The target was a nonstructural protein from Microviridae, or possibly one domain of it: MKLILFSVRDEKVEAFLPLIQARARGEATRMFVQACTTADHQFAKAAGDYTLYELGVFDDVSGQVVSNSEPLRIMNGFEALEASKA

The starting binder was a nanobody of 126 residues: QVQLVESGGGLVQAGGSLRLSCAVSGRTFSRYGRGWFRQAPGKEREFVAGISKSGGTTYVADSAKGRFTISRDNAKNSVYLQMDSLKPEDTALYYCAALLVFTKETATDEDWFEYWGQGTQVTVSS

A model of the two together, with the target as the first chain:
């Protein structure tokens, strides 16, 4: 199975947070939106400081990791808040 | 968890009509946009139609425009694809899918869809 690799970048400190894996971009997007809209979550406290990126793929059969040539920007926390409002 | 189950596929002659249904179980339908994709043998899966969570916005692929209509019924937790004036080129496995972030750009890109059904076969004979 291929897992997609993601990370949230803390734009204030200019560093990527620990790696996240998901089955699809849509799953990671939901997780990020939930984090940005959960009152006590660090992302919710300053949503604009956090941006979700897609980094590459991990194949759990071959053990191979293939990174994107650059991190692919998916959405910022402000965009996540807009998505939650419908 | 969310399970999507398509129904309504089958064999139909060119010029005919079919109505596909997609039921959702395990959670409420109300927060998700929905879409229909199709895959013919030997081809990549392609967007067919999409509908926003409220039903107020729809998109239909150019190949299906004027022939296919997407709709939803929140009371029945279901989404439908009415397919009219069917052509042999419409023969494919039709999948319904769901996504949280529904925009013009995301609704047509399968990578944004989190949940998928197993598909229902539509075969259009000439």
């Amino acid at each position: 199975m291929k897992l997609i690799l993601f990370s949230v970048r803390d734009e204030k400190v200019e560093a990527f947070l620990p790696l996240i894996q998901a089955r699809a971009r849509g799953e990671a997007t939901r997780m990020f939106v939930q984090a940005c809209t959960t009152a006590d979550h660090q992302f919710a406290k300053a949503a604009g400081d956090y941006t979700l990126y897609e980094l590459g793929v991990f194949d759990d059969v071959s053990g191979q990791v293939v990174s994107n040539s650059e991190p692919l920007r998916i959405m910022n926390g402000f965009e996540a808040l807009e998505a939650s409002k419908a | 968890q969310v399970q999507l189950v398509e129904s309504g596929g089958g064999l139909v002659q060119a010029g005919g009509s079919l109505r596909l249904s997609c039921a959702v179980s395990g959670r409420t339908f109300s927060r998700y946009g929905r879409g229909w994709f199709r895959q013919a043998p030997g081809k990549e899966r392609e967007f067919v139609a999409g509908i926003s969570k409220s039903g107020g916005t729809t998109y239909v692929a150019d190949s299906a425009k004027g022939r296919f209509t997407i709709s939803r019924d929140n009371a029945k937790n279901s989404v439908y694809l009415q397919m009219d004036s069917l052509k042999p080129e419409d023969t494919a496995l039709y999948y319904c899918a769901a996504l949280l972030v529904f925009t013009k750009e995301t609704a047509t890109d399968e990578d944004w869809f989190e949940y998928w059904g197993q598909g229902t076969q539509v075969t259009v004979s000439s």

The site was largely helical. Target Arg25, Gly26, Glu27, Thr29, Arg30 and Val33 offered a mix of charged and small side chains, joined by Ile74 and Met75 on a strand and Ala83 and Ala86 at the end of the chain. The binder met this surface mostly through its third complementarity-determining region, CDR3, with CDR2 reaching the target's last residue. Numbering is sequential along each chain and follows no antibody scheme.

Each candidate was made from the best design so far, called the reference, and compared with it. All structures and changes in binding were computed, and none was checked by experiment.

The first candidate carried p.Tyr32Asn + p.Leu100His. Binder Tyr32, in CDR1, grazed target Arg30, while Leu100, in CDR3, rested against target Arg30 and Val33. With these edits, affinity was predicted to decrease. The candidate could not be placed reliably on the target, so its contacts were unknown. A polar histidine may have suited the nonpolar surface of target Val33 less well than leucine, but the effects of the two edits could not be separated.

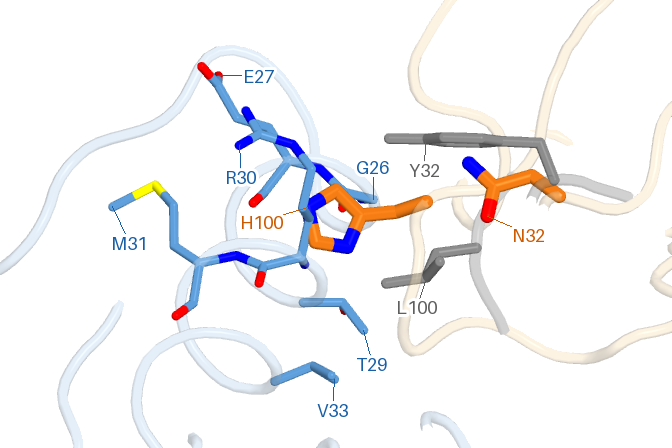
The p.Tyr32Asn + p.Leu100His edits are overlaid on the reference pose near target Arg30 and Val33, with old side chains gray, new ones orange and target residues blue. These views use one predicted model apiece and draw its polar contacts as dashes; the discussion ignores those that don't recur across predictions.

Next came p.Arg31Ser, at a CDR1 position with no lasting contact with the target. Computationally, this binder bound comparably to the reference, and the edit was not kept. Serine made no lasting contact either, which probably explained why the lost charge mattered little. Binder Lys53 gained a hydrogen bond to the backbone of target Lys85, without evident benefit.

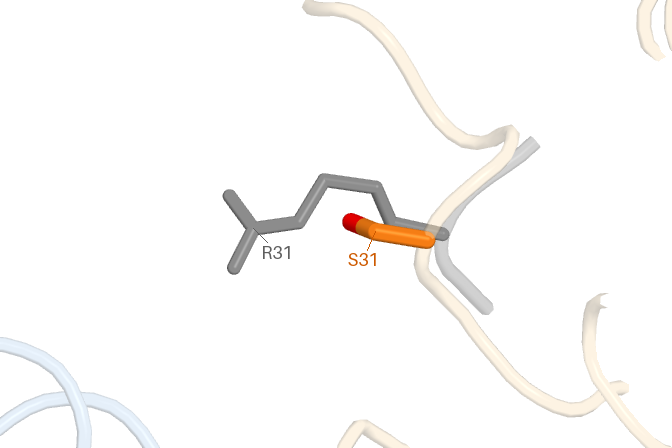
The p.Arg31Ser edit is shown with no target residue near enough to draw.

The binder was then changed by p.Trp112Thr + p.Glu114Ser, both in CDR3. Trp112 lay against target Arg25, Thr29 and Ile74. Binder Glu114 touched target Gly26, Glu27 and Arg30, forming a salt bridge with the arginine while sitting near the like charge of Glu27. What followed for predicted binding was impairment. No dependable pose emerged. Losing both a broad aromatic surface and a salt bridge plausibly outweighed any relief of repulsion.

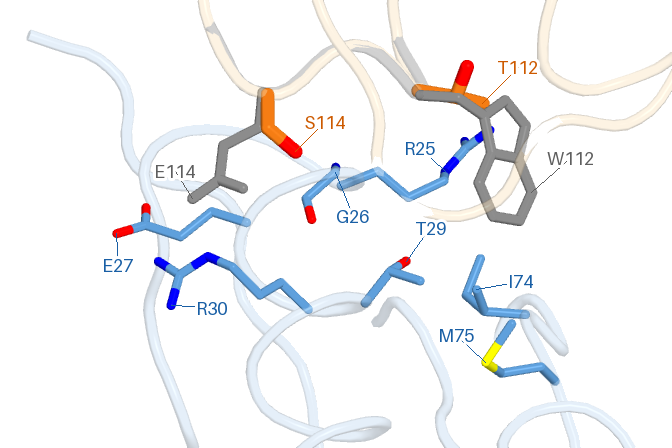
The p.Trp112Thr + p.Glu114Ser edits are overlaid on the reference pose beside target Arg25, Glu27, Thr29, Arg30 and Ile74.

The edit p.Tyr115Leu replaced a CDR3 tyrosine that only brushed target Arg30. It was flagged in the prediction as probably looser than the reference, and its placement was uncertain. So light a contact did not explain the loss, although the ring might have helped support the binder's own loop.

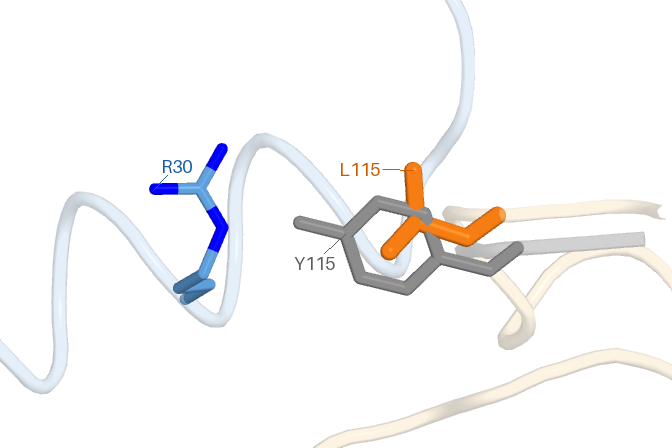
The p.Tyr115Leu edit is shown beside target Arg30.

At the same position on the edge of target Arg30, p.Tyr115Thr introduced a small polar side chain. The binder bearing it underperformed the reference in the model and had no reliable pose. Neither leucine's hydrophobicity nor threonine's hydroxyl had substituted for tyrosine, suggesting that the size or shape of the ring mattered.

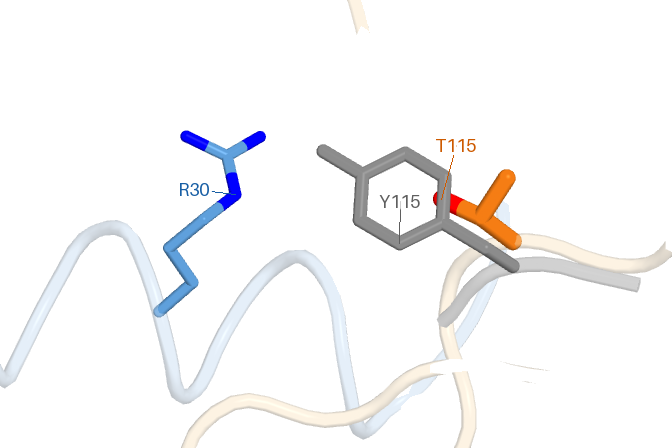
Target Arg30 is drawn next to the p.Tyr115Thr edit.

Another candidate combined p.Lys53His + p.Val101Asp. Binder Lys53, in CDR2, touched target Ala86, and Val101, in CDR3, nestled among target Thr29, Met75 and Ala83. With this pair, affinity was expected to fall. The new contacts could not be established. Burying a carboxylate among mostly nonpolar neighbors carries a cost in lost hydration, which offered a likely reason, though the histidine could also have contributed.

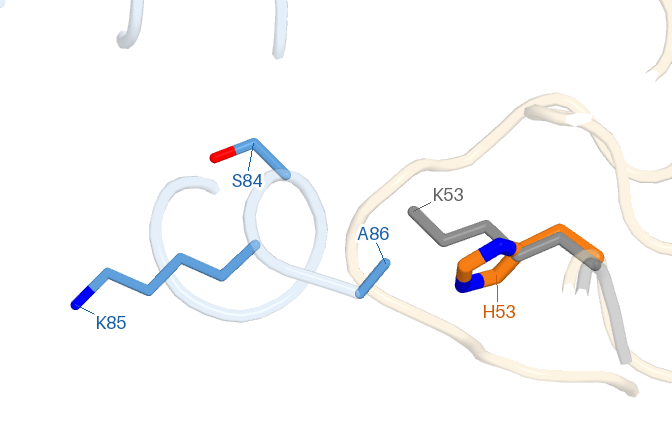
The p.Lys53His edit is overlaid on the reference pose near target Ser84, Lys85 and Ala86.

In p.Trp112Phe + p.Tyr115Arg, a smaller ring replaced the tryptophan lying against target Arg25, Thr29 and Ile74, and a positive charge replaced the tyrosine skimming target Arg30. Computationally, this binder compared unfavorably with the reference, and no clear pose was found. Reduced packing and repulsion from target Arg30 were both plausible. Since replacing Tyr115 alone had already been costly, the result did not show whether phenylalanine could serve at position 112.

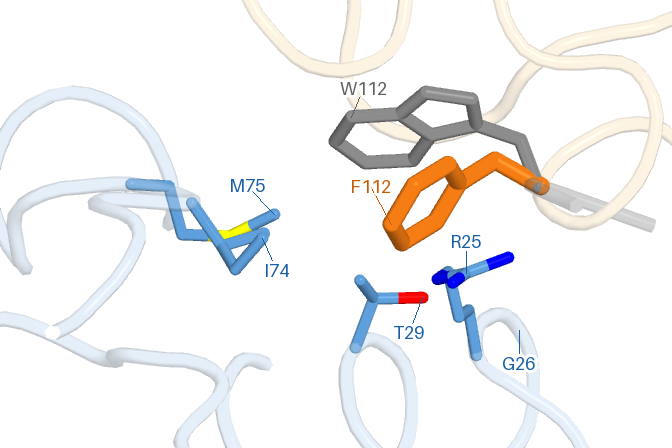
The p.Trp112Phe edit is shown among target Arg25, Thr29 and Ile74.

The next change was p.Asp109Glu + p.Tyr115Asp. Binder Asp109, in CDR3, formed a salt bridge with target Arg25, while Tyr115 had its glancing contact with target Arg30. The predicted consequence was weaker binding, with no trustworthy placement. Offering acids to two arginines was evidently not enough. The longer glutamate may have disturbed the bridge, or the missing tyrosine may have accounted for the whole loss.

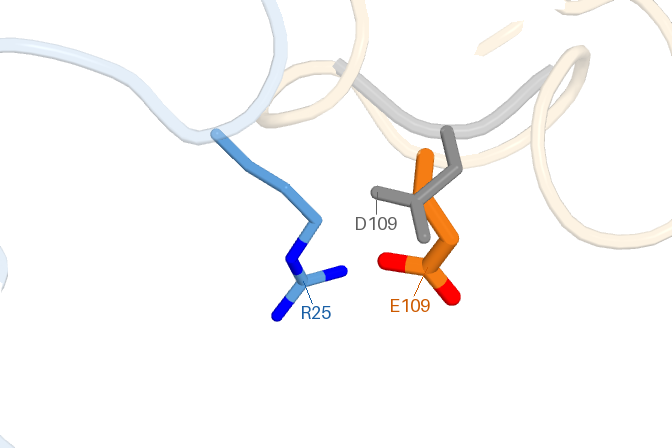
The p.Asp109Glu edit is shown beside target Arg25.

The edit p.Thr108Arg added a positive charge at a CDR3 position that had no persistent target contact. The calculation marked it as probably indistinguishable from the reference, and it was not carried forward. The arginine found no regular partner either, suggesting that this position tolerated a large side chain because it stayed out of the interface.

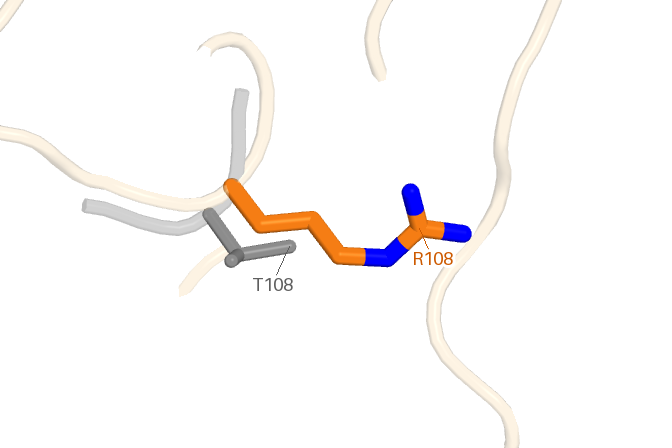
The p.Thr108Arg edit appears with no target residue close enough to draw.

With p.Trp112Glu, an acid replaced the ring that spanned target Arg25, Thr29 and Ile74. The binder bearing it was predicted to underperform the reference and could not be positioned with confidence. Here the effect belonged to position 112 alone. Glutamate could in principle have paired with target Arg25, but that prospect apparently did not repay the loss of a large, flat packing surface.

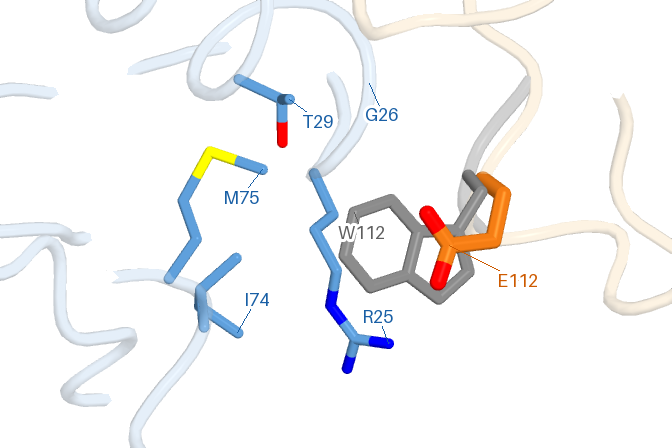
The p.Trp112Glu edit is overlaid on the reference pose among target Arg25, Thr29 and Ile74.

The pair p.Val101Tyr + p.Tyr115Arg enlarged the residue sitting among target Thr29, Met75 and Ala83 and replaced the tyrosine bordering target Arg30. With these edits, modelled affinity decreased, and the pose was unresolved. Tyrosine may have been too bulky for the valine's space, but the accompanying loss of binder Tyr115 left that reading unproven.

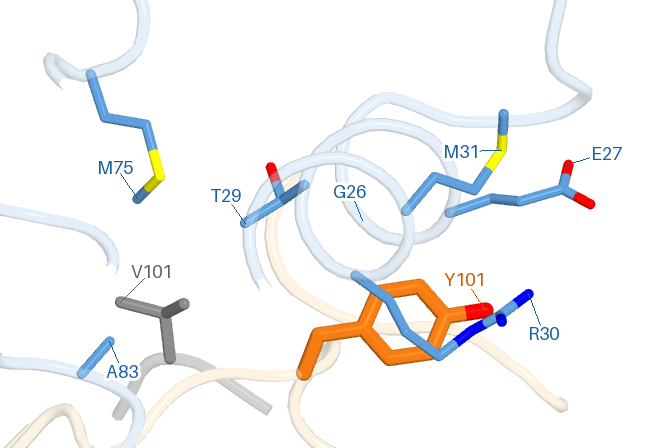
The p.Val101Tyr edit is overlaid on the reference pose near target Thr29, Met75 and Ala83.

The pair p.Thr103Pro + p.Ala107Pro altered two CDR3 residues, neither in sustained contact with the target. Computationally, this binder compared favorably with the reference and took its place, so both prolines were carried forward.

The prolines made no sustained contact themselves, but the interface shifted. Binder Asp111 gained a salt bridge with target Lys2 and packing against target Ile4, both strand residues. Binder Val101 traded target Met75 and Ala83 for Arg30, and binder Leu100 lost touch with target Val33. Proline restricts backbone rotation, so one or both edits may have favored a loop shape that fitted the site better.

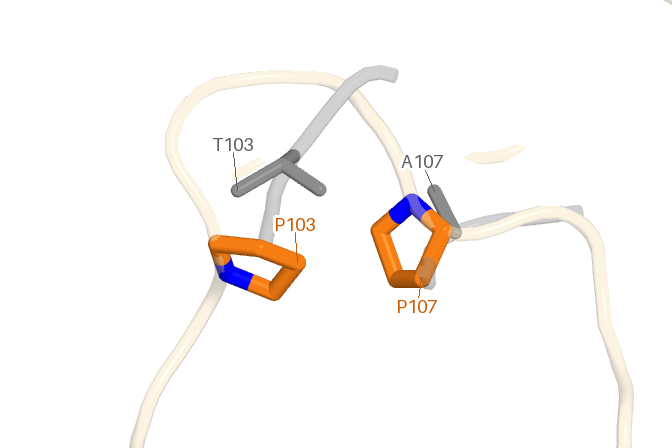
The p.Thr103Pro + p.Ala107Pro edits are shown with the earlier binder overlaid on the candidate's pose and no target residue near enough to draw.

Next came p.Asp111Asn + p.Phe113Gly, also in CDR3. In the new reference, Asp111 had its contacts with target Lys2 and Ile4 and a hydrogen bond between its backbone and that of target Arg25. Binder Phe113 only grazed target Ala24. What followed was a large impairment in predicted binding, with no dependable pose. Neutral asparagine could not keep the salt bridge, and glycine removed a ring while freeing the backbone, so either edit could have unsettled the loop.

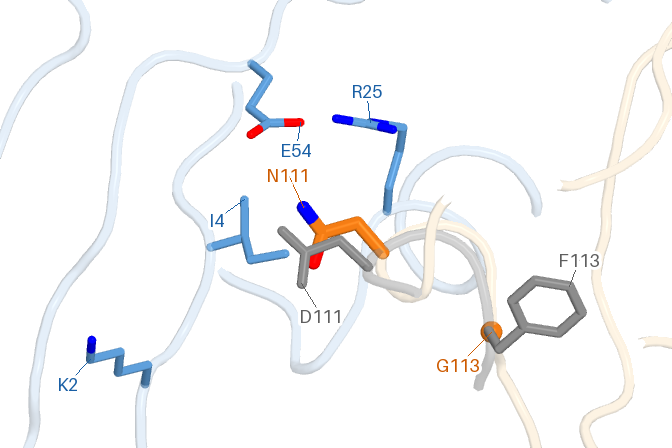
The p.Asp111Asn + p.Phe113Gly edits are shown with target Lys2, Ile4 and Arg25.

The following candidate carried p.Trp112Gln + p.Glu114Tyr. Binder Trp112 now lay against target Arg25, Gly26 and Thr29 and shared a backbone hydrogen bond with that glycine. Binder Glu114 touched target Gly26 and Glu27 and kept its salt bridge to target Arg30. The prediction flagged this pair as probably far looser than the reference. No new contacts could be assigned, but a ring at position 114 apparently did not make up for losing both the tryptophan and the charge pair.

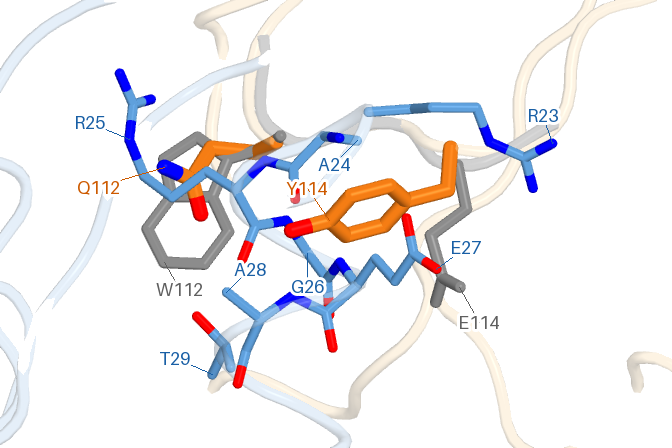
The p.Trp112Gln + p.Glu114Tyr edits are overlaid on the reference pose near target Arg25, Gly26, Glu27 and Thr29.

In p.Trp112Gln + p.Glu114Ala, the same two residues flanking target Gly26 were replaced, this time with a small side chain facing target Arg30. The binder bearing them fell far short of the reference in predicted binding and lacked a reliable pose. Similar losses with tyrosine and alanine argued against crowding at position 114 as the sole cause, pointing instead to the shared glutamine, the missing acid or both.

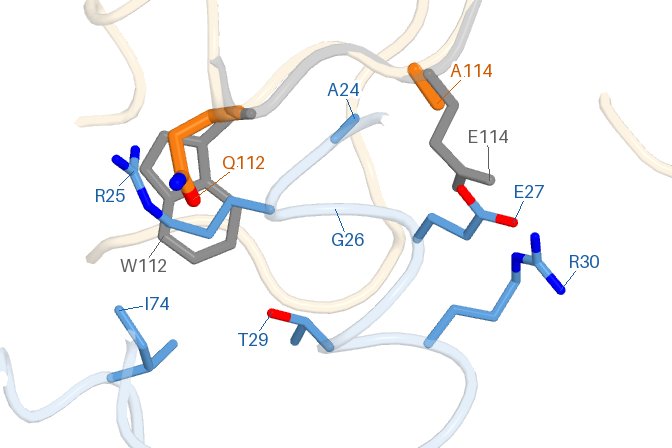
The p.Trp112Gln + p.Glu114Ala edits are overlaid on the reference pose beside target Arg25, Gly26, Thr29 and Arg30.

The pair p.Leu100Tyr + p.Phe113Tyr placed two tyrosines in CDR3. Leu100 at this stage rested on target Arg30 alone, and Phe113 skimmed target Ala24. With these edits, affinity was predicted to increase, and the candidate became the reference.

Binder Tyr100 reached along the target helix to Arg30, Val33 and Gln34, whereas Tyr113 still only skimmed target Ala24. In CDR2, Ser54 gained hydrogen bonds to the backbone of target Ala86, and binder Lys53 moved its hydrogen bond from there to the backbone of target Ser84. Binder Val101 lost its packing with target Arg30, as did binder Trp112 with target Gly26. The wider reach of Tyr100 was an appealing explanation, but neither edit was tested alone.

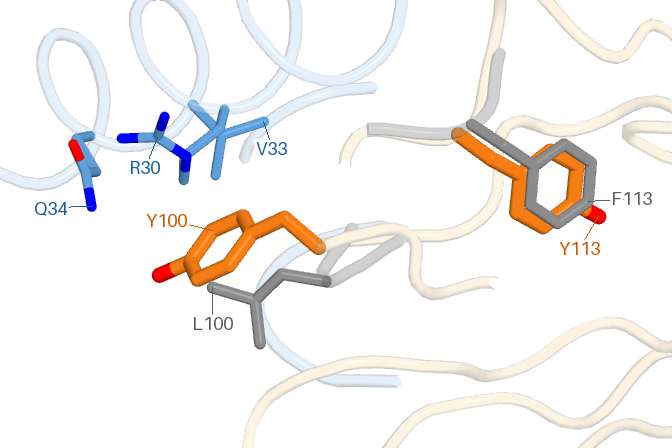
The p.Leu100Tyr + p.Phe113Tyr edits are shown with target Arg30, Val33 and Gln34.

The edit p.Ser54Val replaced the CDR2 serine that bonded to the backbone of target Ala86 through both its own backbone and its side chain. Computationally, this binder bound more favorably than the reference, and the edit was kept. Valine preserved the bond between backbones and exchanged the hydroxyl's bond for packing against Ala86, while binder Lys53 shifted its packing from target Ala86 to Ser84. Nonpolar contact with the alanine may have been worth more than a hydrogen bond for which water could compete.

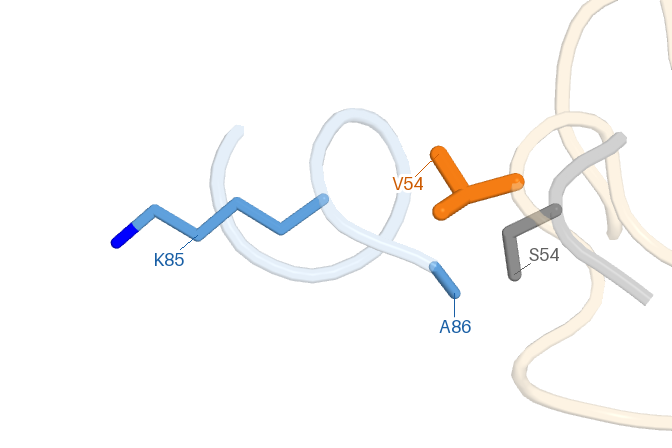
The p.Ser54Val edit is shown beside target Lys85 and Ala86.

The binder was then changed by p.Asp109Glu + p.Trp112Gln. Asp109 still formed its salt bridge with target Arg25, and Trp112 lay against target Arg25 and Thr29, with a backbone bond to target Gly26. Predicted binding was greatly impaired, and no clear placement emerged. Both edits altered partners of target Arg25, which may have undone the hold on that residue. Every candidate lacking Trp112 had lost ground, but so had both carrying Glu109, and their shares here remained unknown.

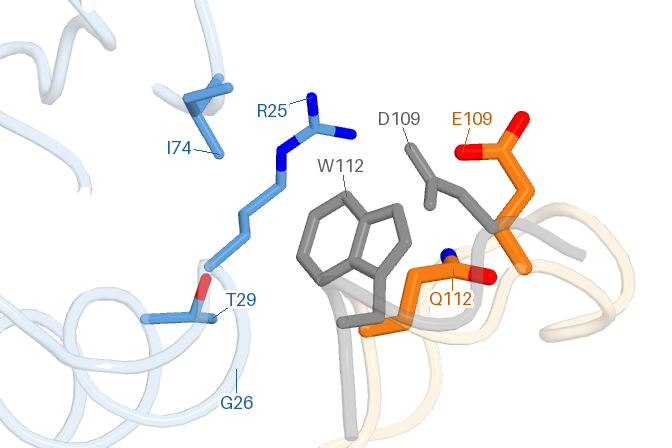
The p.Asp109Glu + p.Trp112Gln edits are shown with target Arg25, Gly26 and Thr29.

The best design overall carried p.Ser54Val + p.Leu100Tyr + p.Thr103Pro + p.Ala107Pro + p.Phe113Tyr: QVQLVESGGGLVQAGGSLRLSCAVSGRTFSRYGRGWFRQAPGKEREFVAGISKVGGTTYVADSAKGRFTISRDNAKNSVYLQMDSLKPEDTALYYCAALYVFPKETPTDEDWYEYWGQGTQVTVSS

It was predicted to bind far better than the starting nanobody, although confidence in its modelled interface was only moderate. Some details differed from the earlier models. Binder Tyr100 packed against target Arg30 alone, and binder Val101 against target Val33 and Ala83. Binder Tyr32 and Ser52 made both packing contacts and hydrogen bonds with target Arg30 and Ala86, respectively, and binder Lys104 formed a salt bridge with target Glu79.

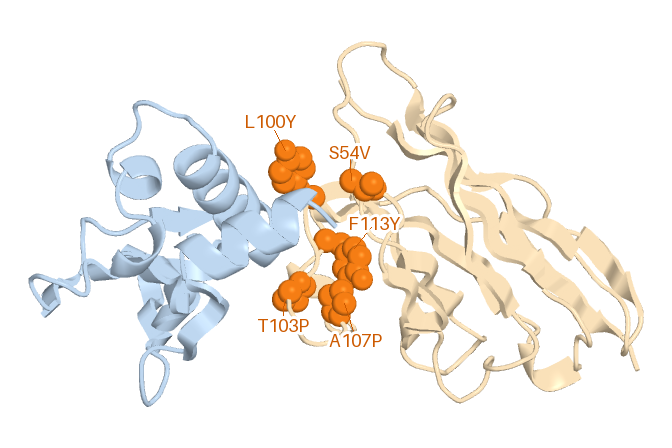
The whole final complex is shown with the target pale blue, the binder pale orange and the side chains that differ from the start as orange spheres.

Taken together, the predictions favored a binder whose CDR3 met the target helix with aromatic surface and well-placed acids. That meant tryptophan at 112 against target Arg25 and Thr29, with binder Asp109, Asp111 and Glu114 paired with target Arg25, Lys2 and Arg30, respectively, although those acids were only ever edited alongside other residues. They also favored prolines at 103 and 107 and tyrosines at 100 and 113, each supported as a pair, along with valine at 54 against the target's last residue and, less certainly, a small nonpolar side chain at 101. The edits tried at binder positions 31 and 108 made little difference. The changes to avoid, on this computed evidence, were replacing Trp112, removing the interface acids, putting charge or bulk at 101, and giving up Tyr115, which mattered more than its slight contact with the target suggested.